Interviewer: The target is a DUF1508 domain-containing protein, with this sequence: MAGKFELKKSPSGKFMFNLKAGNGQIILTSQMYATKASAANGIESVRKNSQDDSRFDRKVAKNGEPFFSLTSSNGQNIGKSESYSSASAMENGVASVKKNAPDAPVADNT

The starting minibinder is: DDEDDDFDYAAFEDQEGDFYGEEVRDAMRIIRRRNPRARMSREQLRRRAYRLLRRFLRGEDADAALRRIQ

Structure prediction before any mutation:
């Protein structure tokens, strides 16, 4: 099954997207955007920046769980992952984003 | 509800708070406006906003998530 971006409207009426892997797992969740056009541009930014490993910022939350964020070339944070149980699981998540982001279709659920 | 009983607000705030701070504040405003007579402390209101955001981020529709966090 192919991965996909899902474009959604937040509880406050802002726009955001997530990237799902083929198994339906959410592997990246975007920031909130004021407009749908901005969210769509964010999707294109994820496709481009996910191909550059240096754009993944690998972090550890206070509870010790690793996670990552993805940044654009201007340093803007464009998405983040869920928390993982291990660094190895986190790196599998990074690989999944790299695999799925370039060609994943967009489902507009707004 | 039972899912919300194991919700770790400190971990959620650490991981999501900086990233979604504006959405949490907006959600607090929405929840207050929908419940004008409720005597919720700022902390109770913030906890409800975090529950709303968590449900939404985990895949619930925004309107359904709003109904769930009464």
């Amino acid at each position: 099954m192919a991965g996909k971006f899902e474009l959604k409207k937040s509880p406050s009426g802002k726009f955001m997207f997530n990237l799902k892997a083929g198994n339906g797992q959410i592997i990246l969740t975007s920031q909130m955007y004021a407009t749908k056009a901005s969210a769509a541009n964010g999707i294109e930014s994820v496709r481009k920046n996910s191909q550059d490993d240096s754009r993944f910022d690998r972090k550890v939350a206070k509870n010790g769980e690793p996670f990552f964020s993805l940044t654009s070339s201007n340093g803007q944070n464009i998405g983040k992952s869920e928390s993982y149980s291990s660094a190895s699981a986190m790196e599998n998540g990074v690989a999944s984003v790299k695999k799925n982001a370039p060609d994943a279709p967009v489902a507009d659920n707004t | 509800d039972d899912e919300d009983d194991d919700f770790d607000y400190a971990a959620f705030e650490d991981q999501e708070g900086d990233f979604y701070g504006e959405e949490v504040r907006d959600a607090m405003r929405i929840i207050r406006r929908r419940n004008p007579r409720a005597r919720m402390s700022r902390e109770q209101l913030r906890r409800r906003a975090y529950r709303l955001l968590r449900r939404f981020l985990r895949g619930e529709d925004a309107d359904a998530a709003l109904r769930r966090i009464q």

Designer: All structures and binding outcomes here are computed predictions, not measurements.

Interviewer: The first mutation is binder Glu23 to Gln, in helix 2. Glu23 hydrogen-bonds to target Ser10 and Ser12, forms a salt bridge with Lys14 and touches Met32. Does the grip weaken or strengthen?

Designer: It is predicted to weaken greatly, and no reliable bound arrangement emerges. Glutamine is similar in size but neutral, so the charge probably matters.

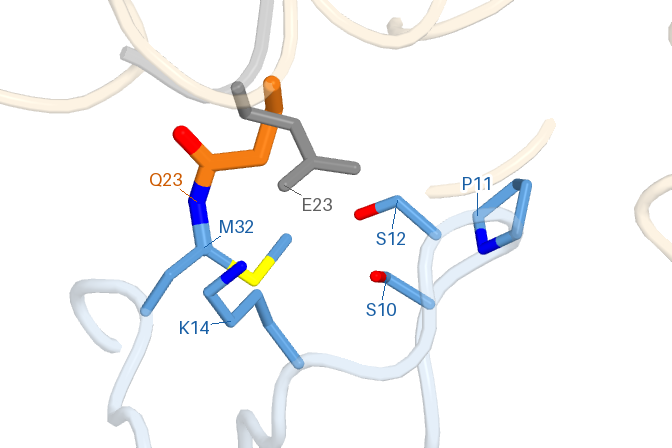
Binder Glu23 to Gln, with the old side chain gray, the new one orange, and target Ser10, Pro11, Ser12, Lys14 and Met32 blue. Here and below, any dashes link polar atoms that lie close in one sampled model; the text follows the consensus of the predictions, so the two can differ.

Interviewer: Next come binder Gln15 to Tyr and Arg58 to Pro. Gln15, in helix 1, touches target Ala61 and hydrogen-bonds to Ser83; Arg58, in helix 3, grazes target Ile26. Is binding up, down or flat?

Designer: Down, in the prediction. Tyr15 meets target Ala61 and Phe67 but loses the hydrogen bond, while Pro58 still grazes Ile26. Proline may strain the helix, though either mutation could be responsible.

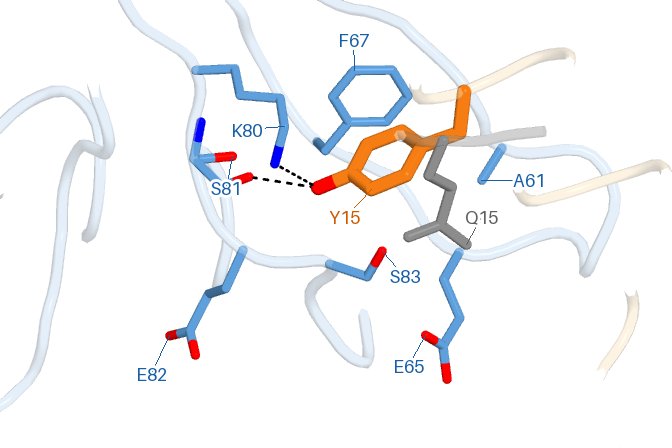
Binder Gln15 to Tyr, with target residues including Ala61, Phe67 and Ser83.

Interviewer: Binder Glu22, in helix 2, brushes target Lys14, and binder Ala62, in helix 4, rests against target Pro11. Do Glu22 to Trp and Ala62 to Trp together damage the interface?

Designer: Yes, predicted binding suffers badly. The binder cannot be placed with confidence. Tryptophan may be too bulky beside Pro11, but the two effects aren't separated.

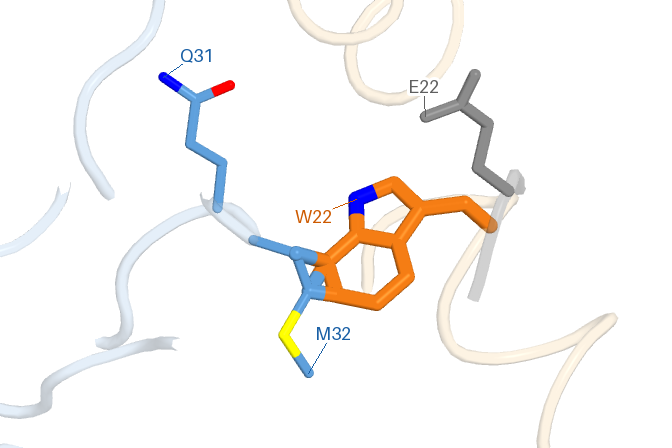
Binder Glu22 to Trp, with target Gln31 and Met32.

Interviewer: Now binder Asp14 to Glu and Phe19 to Gln. Asp14, in helix 1, touches target Lys62 and hydrogen-bonds to its backbone. Phe19, in a loop, lies against target Ser30, Gln31, Asn77, Gly79 and Lys80. Where does this design stand?

Designer: About level in predicted binding, so the starting design remains the incumbent. Glu14 touches Lys62 without the hydrogen bond. Gln19 touches Gln31 and bonds to Ser30's backbone, and the backbone of binder Gln15 bonds to target Lys80. These new polar contacts may offset the losses.

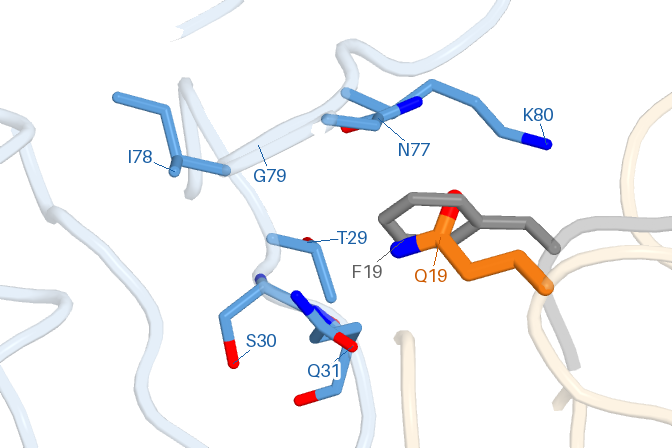
Binder Phe19 to Gln, with target residues including Ser30, Gln31, Gly79 and Lys80.

Interviewer: Binder Tyr20, in the same loop, hydrogen-bonds to the backbone of target Ser30 and contacts Ser30, Gln31 and Met32. Would you keep Tyr20 to Phe or drop it?

Designer: Keep it; predicted binding improves, making this the incumbent. Phe20 sits against target Thr29 and Met32. A nonpolar ring suits methionine, and the hydroxyl's bond may not have repaid the cost of shedding water.

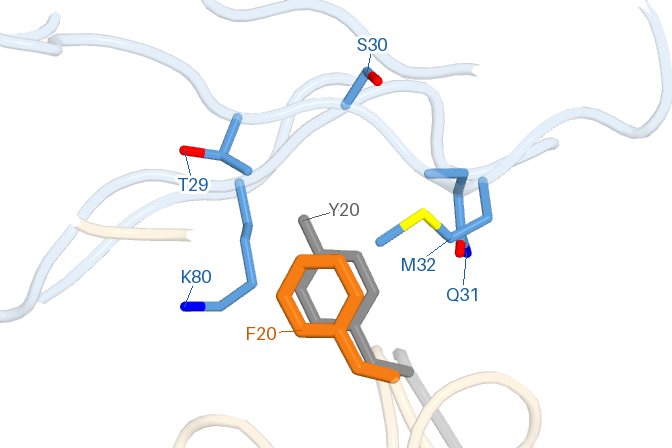
Binder Tyr20 to Phe, with target Thr29, Ser30, Gln31, Met32 and Lys80.

Interviewer: Binder Leu52, in helix 3, leans on target Pro11. Is Leu52 to Ala good or bad for binding?

Designer: Very bad, by the prediction. Ala52 has no lasting target contact, although binder Leu66 now reaches Pro11 and binder Ala11 reaches target Asn63. Alanine is probably too short to cover the proline's nonpolar ring.

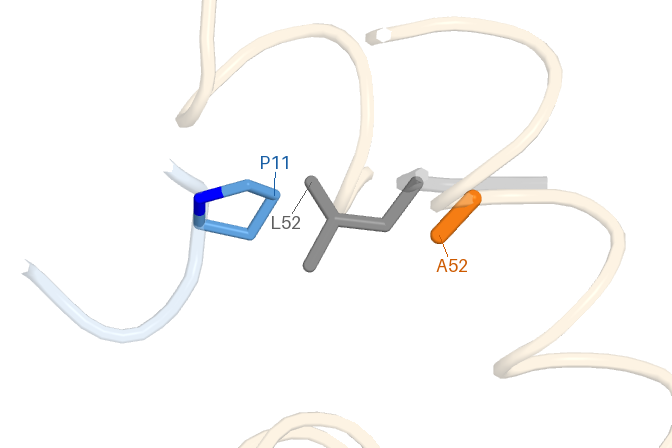
Binder Leu52 to Ala, with target Pro11.

Interviewer: In the incumbent, binder Glu22 lies against target Lys14. Does Glu22 to Arg loosen or tighten the hold?

Designer: It loosens the modelled hold. Arg22 makes no persistent contact with the target, plausibly because a positive side chain is unwelcome beside lysine.

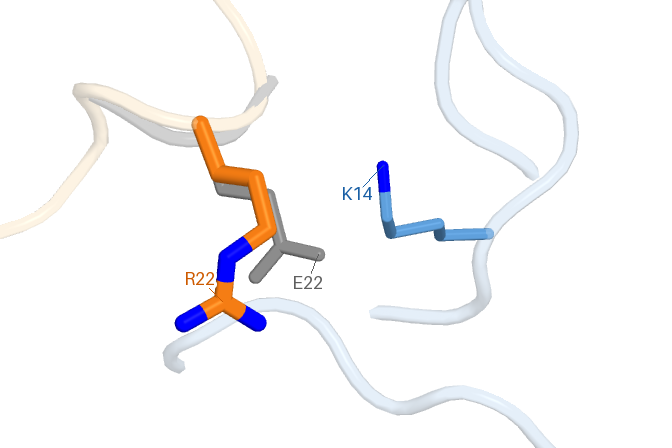
Binder Glu22 to Arg, with target Lys14.

Interviewer: Binder Phe19 still spans target Ser30, Gln31, Asn77, Gly79 and Lys80. Up, down or flat after Phe19 to Asn?

Designer: Predicted binding goes down. Asn19 finds no stable partner. Binder Gln15 gains target Phe67, but binder Phe20, Glu22 and Glu23 lose their links to target Met32, Lys14 and Ser10, respectively. Asparagine seems to offer neither the ring's surface nor glutamine's reach.

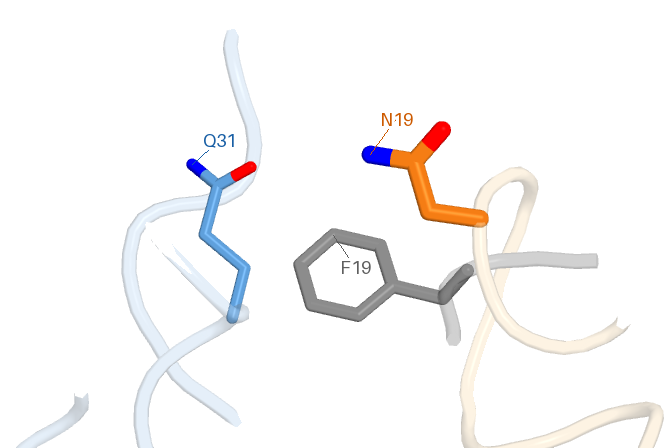
Binder Phe19 to Asn, with target Gln31 and the old binder overlaid on the new pose.

Interviewer: Take binder Gln15 to Glu together with Glu22 to Arg. The old residues touch target Ala61 and Lys14, respectively. Does the pair harm the interface?

Designer: Yes, binding is expected to suffer. Glu15 meets target Lys59, and Arg22 only skims Lys14. Helix 1 appears to shift: binder Asp14 loses target Lys62, and binder Glu16 loses its salt bridge to target Lys80. Binder Asp8 and Ala11 gain hydrogen bonds, but Asp8 also nears the like-charged target Glu65. Arg22 is unfavorable alone, so Glu15's share is unclear.

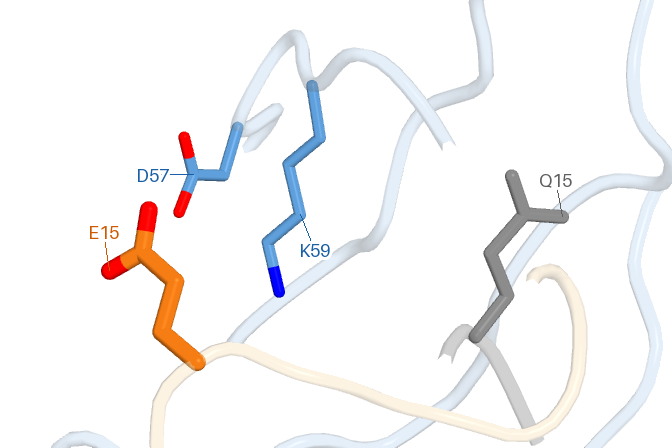
Binder Gln15 to Glu, with target Asp57 and Lys59 and the old binder overlaid on the new pose.

Interviewer: Binder Asp14 touches target Lys62 and bonds to its backbone. Where does Asp14 to Tyr stand against the incumbent?

Designer: Behind it, as computed. Tyr14 touches target Ala61 instead, which apparently doesn't replace the short aspartate's hydrogen bond.

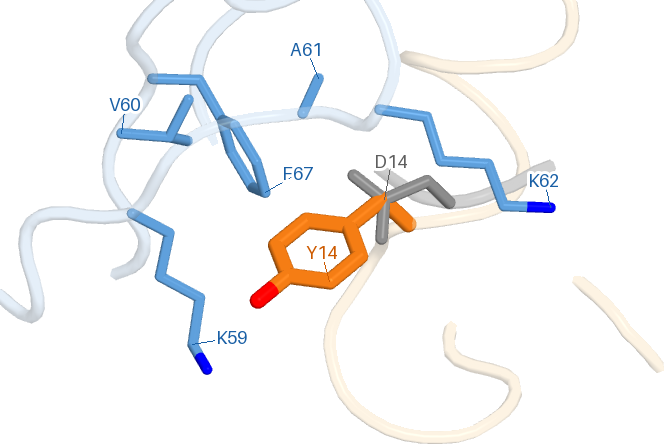
Binder Asp14 to Tyr, with target residues including Ala61 and Lys62 and the old binder overlaid on the new pose.

Interviewer: Binder Gly59, in a loop, has only a glancing contact with target Lys8. Keep or drop Gly59 to Ile?

Designer: Drop it; predicted binding falls sharply. Ile59 doesn't settle against the target. Binder Ile30 and Leu66 gain target Pro11, while binder Glu22 loses target Lys14. Those contacts hardly explain the fall; perhaps the loop needs glycine's backbone freedom.

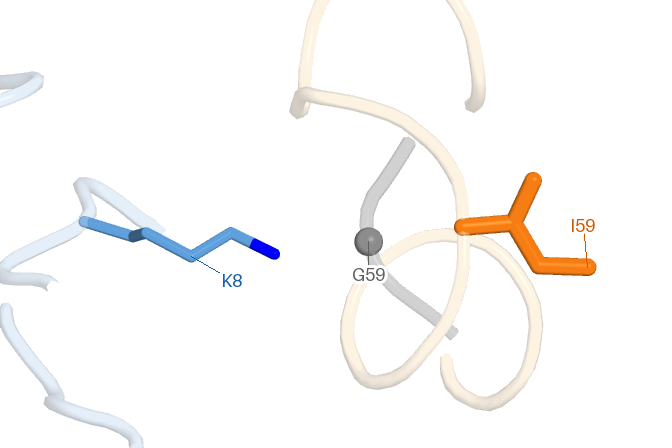
Binder Gly59 to Ile, with target Lys8.

Interviewer: Next are binder Gln15 to Met and Asp18 to Glu. Gln15 touches target Ala61, while Asp18, in a loop, has no regular partner on the target. Good or bad?

Designer: Good for predicted binding, and both mutations enter the incumbent. Met15 lies against target Phe67 and Ser83, and its backbone hydrogen-bonds to Lys80. Glu18 remains unengaged. Flexible, nonpolar methionine beside an aromatic ring is a plausible explanation, but neither mutation is tested alone.

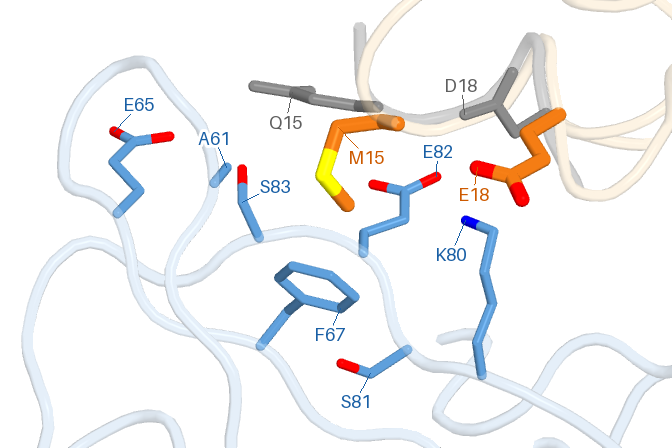
Binder Gln15 to Met and Asp18 to Glu, with target residues including Ala61, Phe67, Lys80 and Ser83.

Interviewer: Binder Ala27, in helix 2, makes no consistent target contact. Does Ala27 to Leu weaken or strengthen the grip?

Designer: It strengthens the predicted grip and is carried forward. Leu27 reaches target Pro11, as does binder Leu66. Binder Asp26 loses touch with target Ser12, and binder Phe56 loses its backbone hydrogen bond to target Lys8, but fuller nonpolar cover around the proline probably outweighs that.

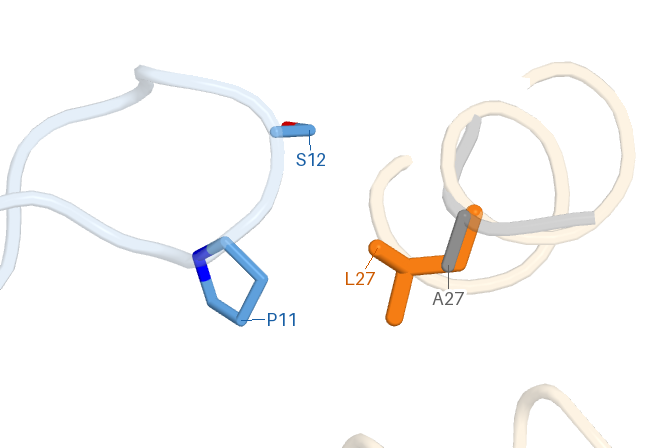
Binder Ala27 to Leu, with target Pro11 and Ser12.

Interviewer: Binder Asp14 retains its contact and hydrogen bond with target Lys62. Is binding up, down or flat after Asp14 to Glu alone?

Designer: Down, as modelled. Glu14 keeps both interactions, so the contacts don't explain it. This mutation was tolerated alongside Phe19 to Gln, suggesting that the cost of extra length depends on its surroundings.

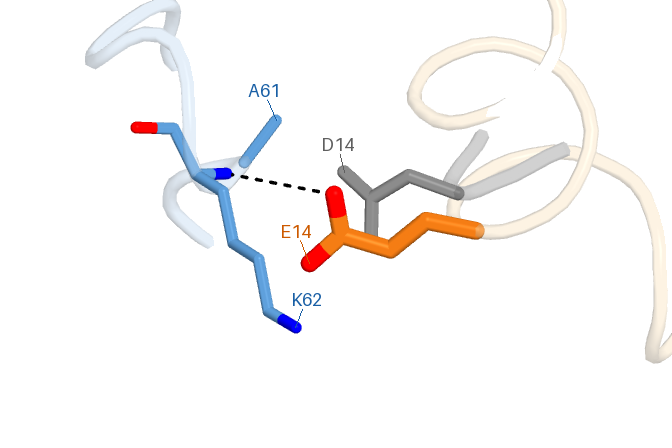
Binder Asp14 to Glu, with target Ala61 and Lys62.

Interviewer: Binder Ile69, in the tail, has no sustained contact with the target. Does Ile69 to Val damage the interface?

Designer: No, binding is expected to hold, and the incumbent keeps Ile69. Binder Leu27 additionally touches target Ser12, but Val69 stays off the interface, which probably makes the trimming unimportant.

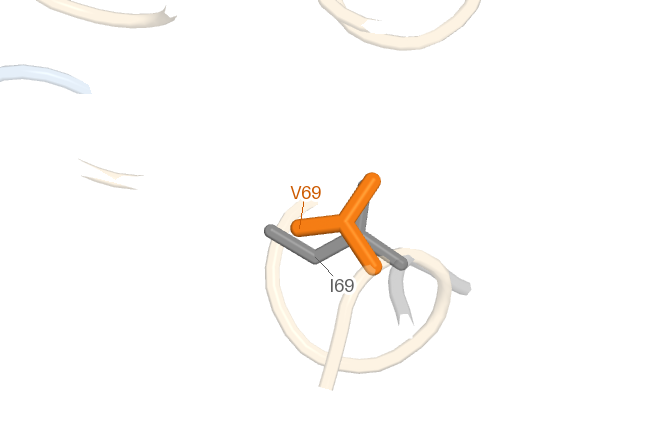
Binder Ile69 to Val, with no target residue near enough to draw.

Interviewer: Binder Glu22 still rests against target Lys14. Where does Glu22 to Arg stand when made in this incumbent?

Designer: Behind it in predicted binding. This time Arg22 keeps the Lys14 contact, which suggests that charge matters here beyond simply touching.

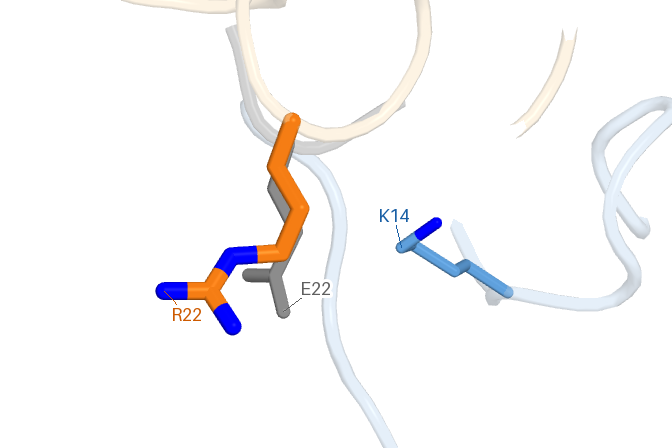
Binder Glu22 to Arg, with target Lys14.

Interviewer: Binder Glu23 bonds to target Ser10 and Ser12, including Ser12's backbone, pairs with Lys14 and touches Met32. Would you keep Glu23 to Ser?

Designer: Drop it; computed binding suffers greatly. Ser23 only brushes Ser12, Lys14 and Met32. Binder Glu22 also loses Lys14, though binder Phe20 gains target Gln31. Serine lacks both reach and charge, and the glutamine result suggests reach alone is insufficient.

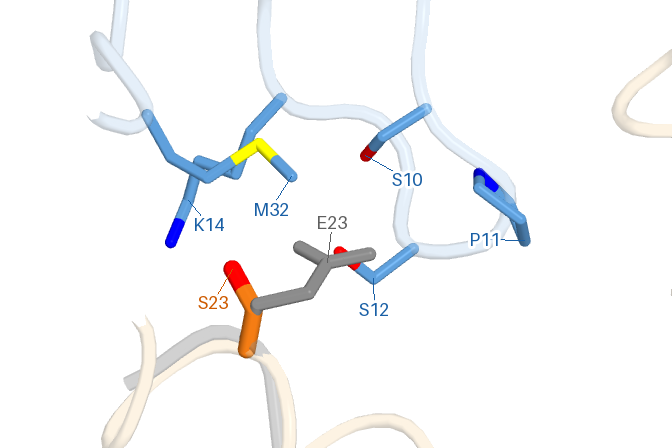
Binder Glu23 to Ser, with target Ser10, Pro11, Ser12, Lys14 and Met32.

Interviewer: Consider binder Met15 to Glu with Phe19 to Gln. Met15 contacts target Ala61, Phe67 and Ser83; Phe19 covers target Ser30, Gln31, Gly79 and Lys80. Good or bad?

Designer: Very bad for predicted binding. Glu15 forms a salt bridge with target Lys59 and touches Phe67. Gln19 bonds to Ser30's backbone and touches Gln31 and Lys80, while binder Asp14 loses its bond to target Lys62. Giving up two nonpolar side chains together may cost more than the polar contacts return.

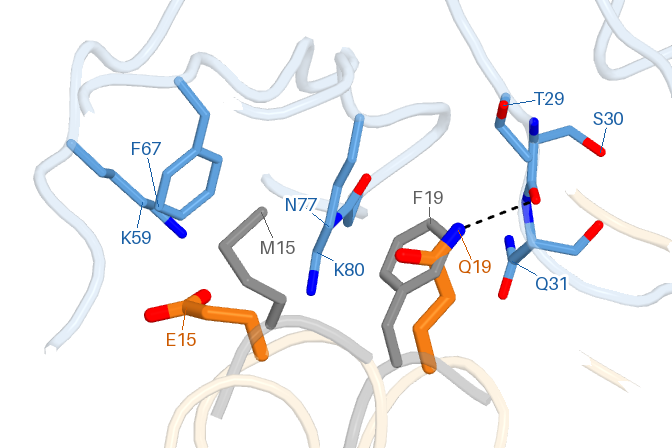
Binder Met15 to Glu and Phe19 to Gln, with target residues including Ser30, Gln31, Lys59, Phe67 and Lys80.

Interviewer: Which design is best overall?

Designer: The one carrying Gln15 to Met, Asp18 to Glu, Tyr20 to Phe and Ala27 to Leu. It is predicted to bind far better than the start, with a confidently modelled interface. Its sequence is: DDEDDDFDYAAFEDMEGEFFGEEVRDLMRIIRRRNPRARMSREQLRRRAYRLLRRFLRGEDADAALRRIQ

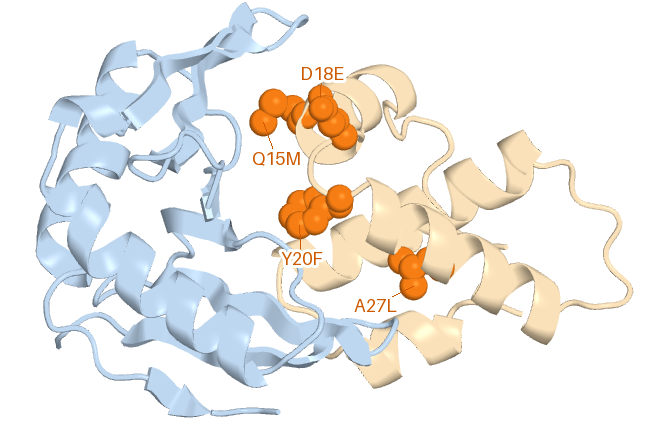
The final complex, with the target pale blue, the binder pale orange and side chains that differ from the start as orange spheres.

Interviewer: What does this target want from a binder?

Designer: The predictions favor glutamate at binder position 23, engaging target Ser10, Ser12 and Lys14, with the binder's acidic Glu22 and Asp26 beside that lysine. They favor nonpolar cover around target Pro11 from binder Leu27 and Leu52, joined by Phe56, Ala62 and Leu66.

In the binder's first interhelical loop, they favor Phe20 against target Met32 and a ring at position 19, although glutamine there is tolerated in one pairing. In helix 1, they favor Asp14 at the backbone of target Lys62 and probably Met15 against target Phe67, with binder Glu16 paired to target Lys80.

On the binder, they argue against neutralizing Glu23, making position 22 positive, shrinking Leu52, putting asparagine at 19, enlarging Asp14 or replacing Gly59 with a bulky branched residue.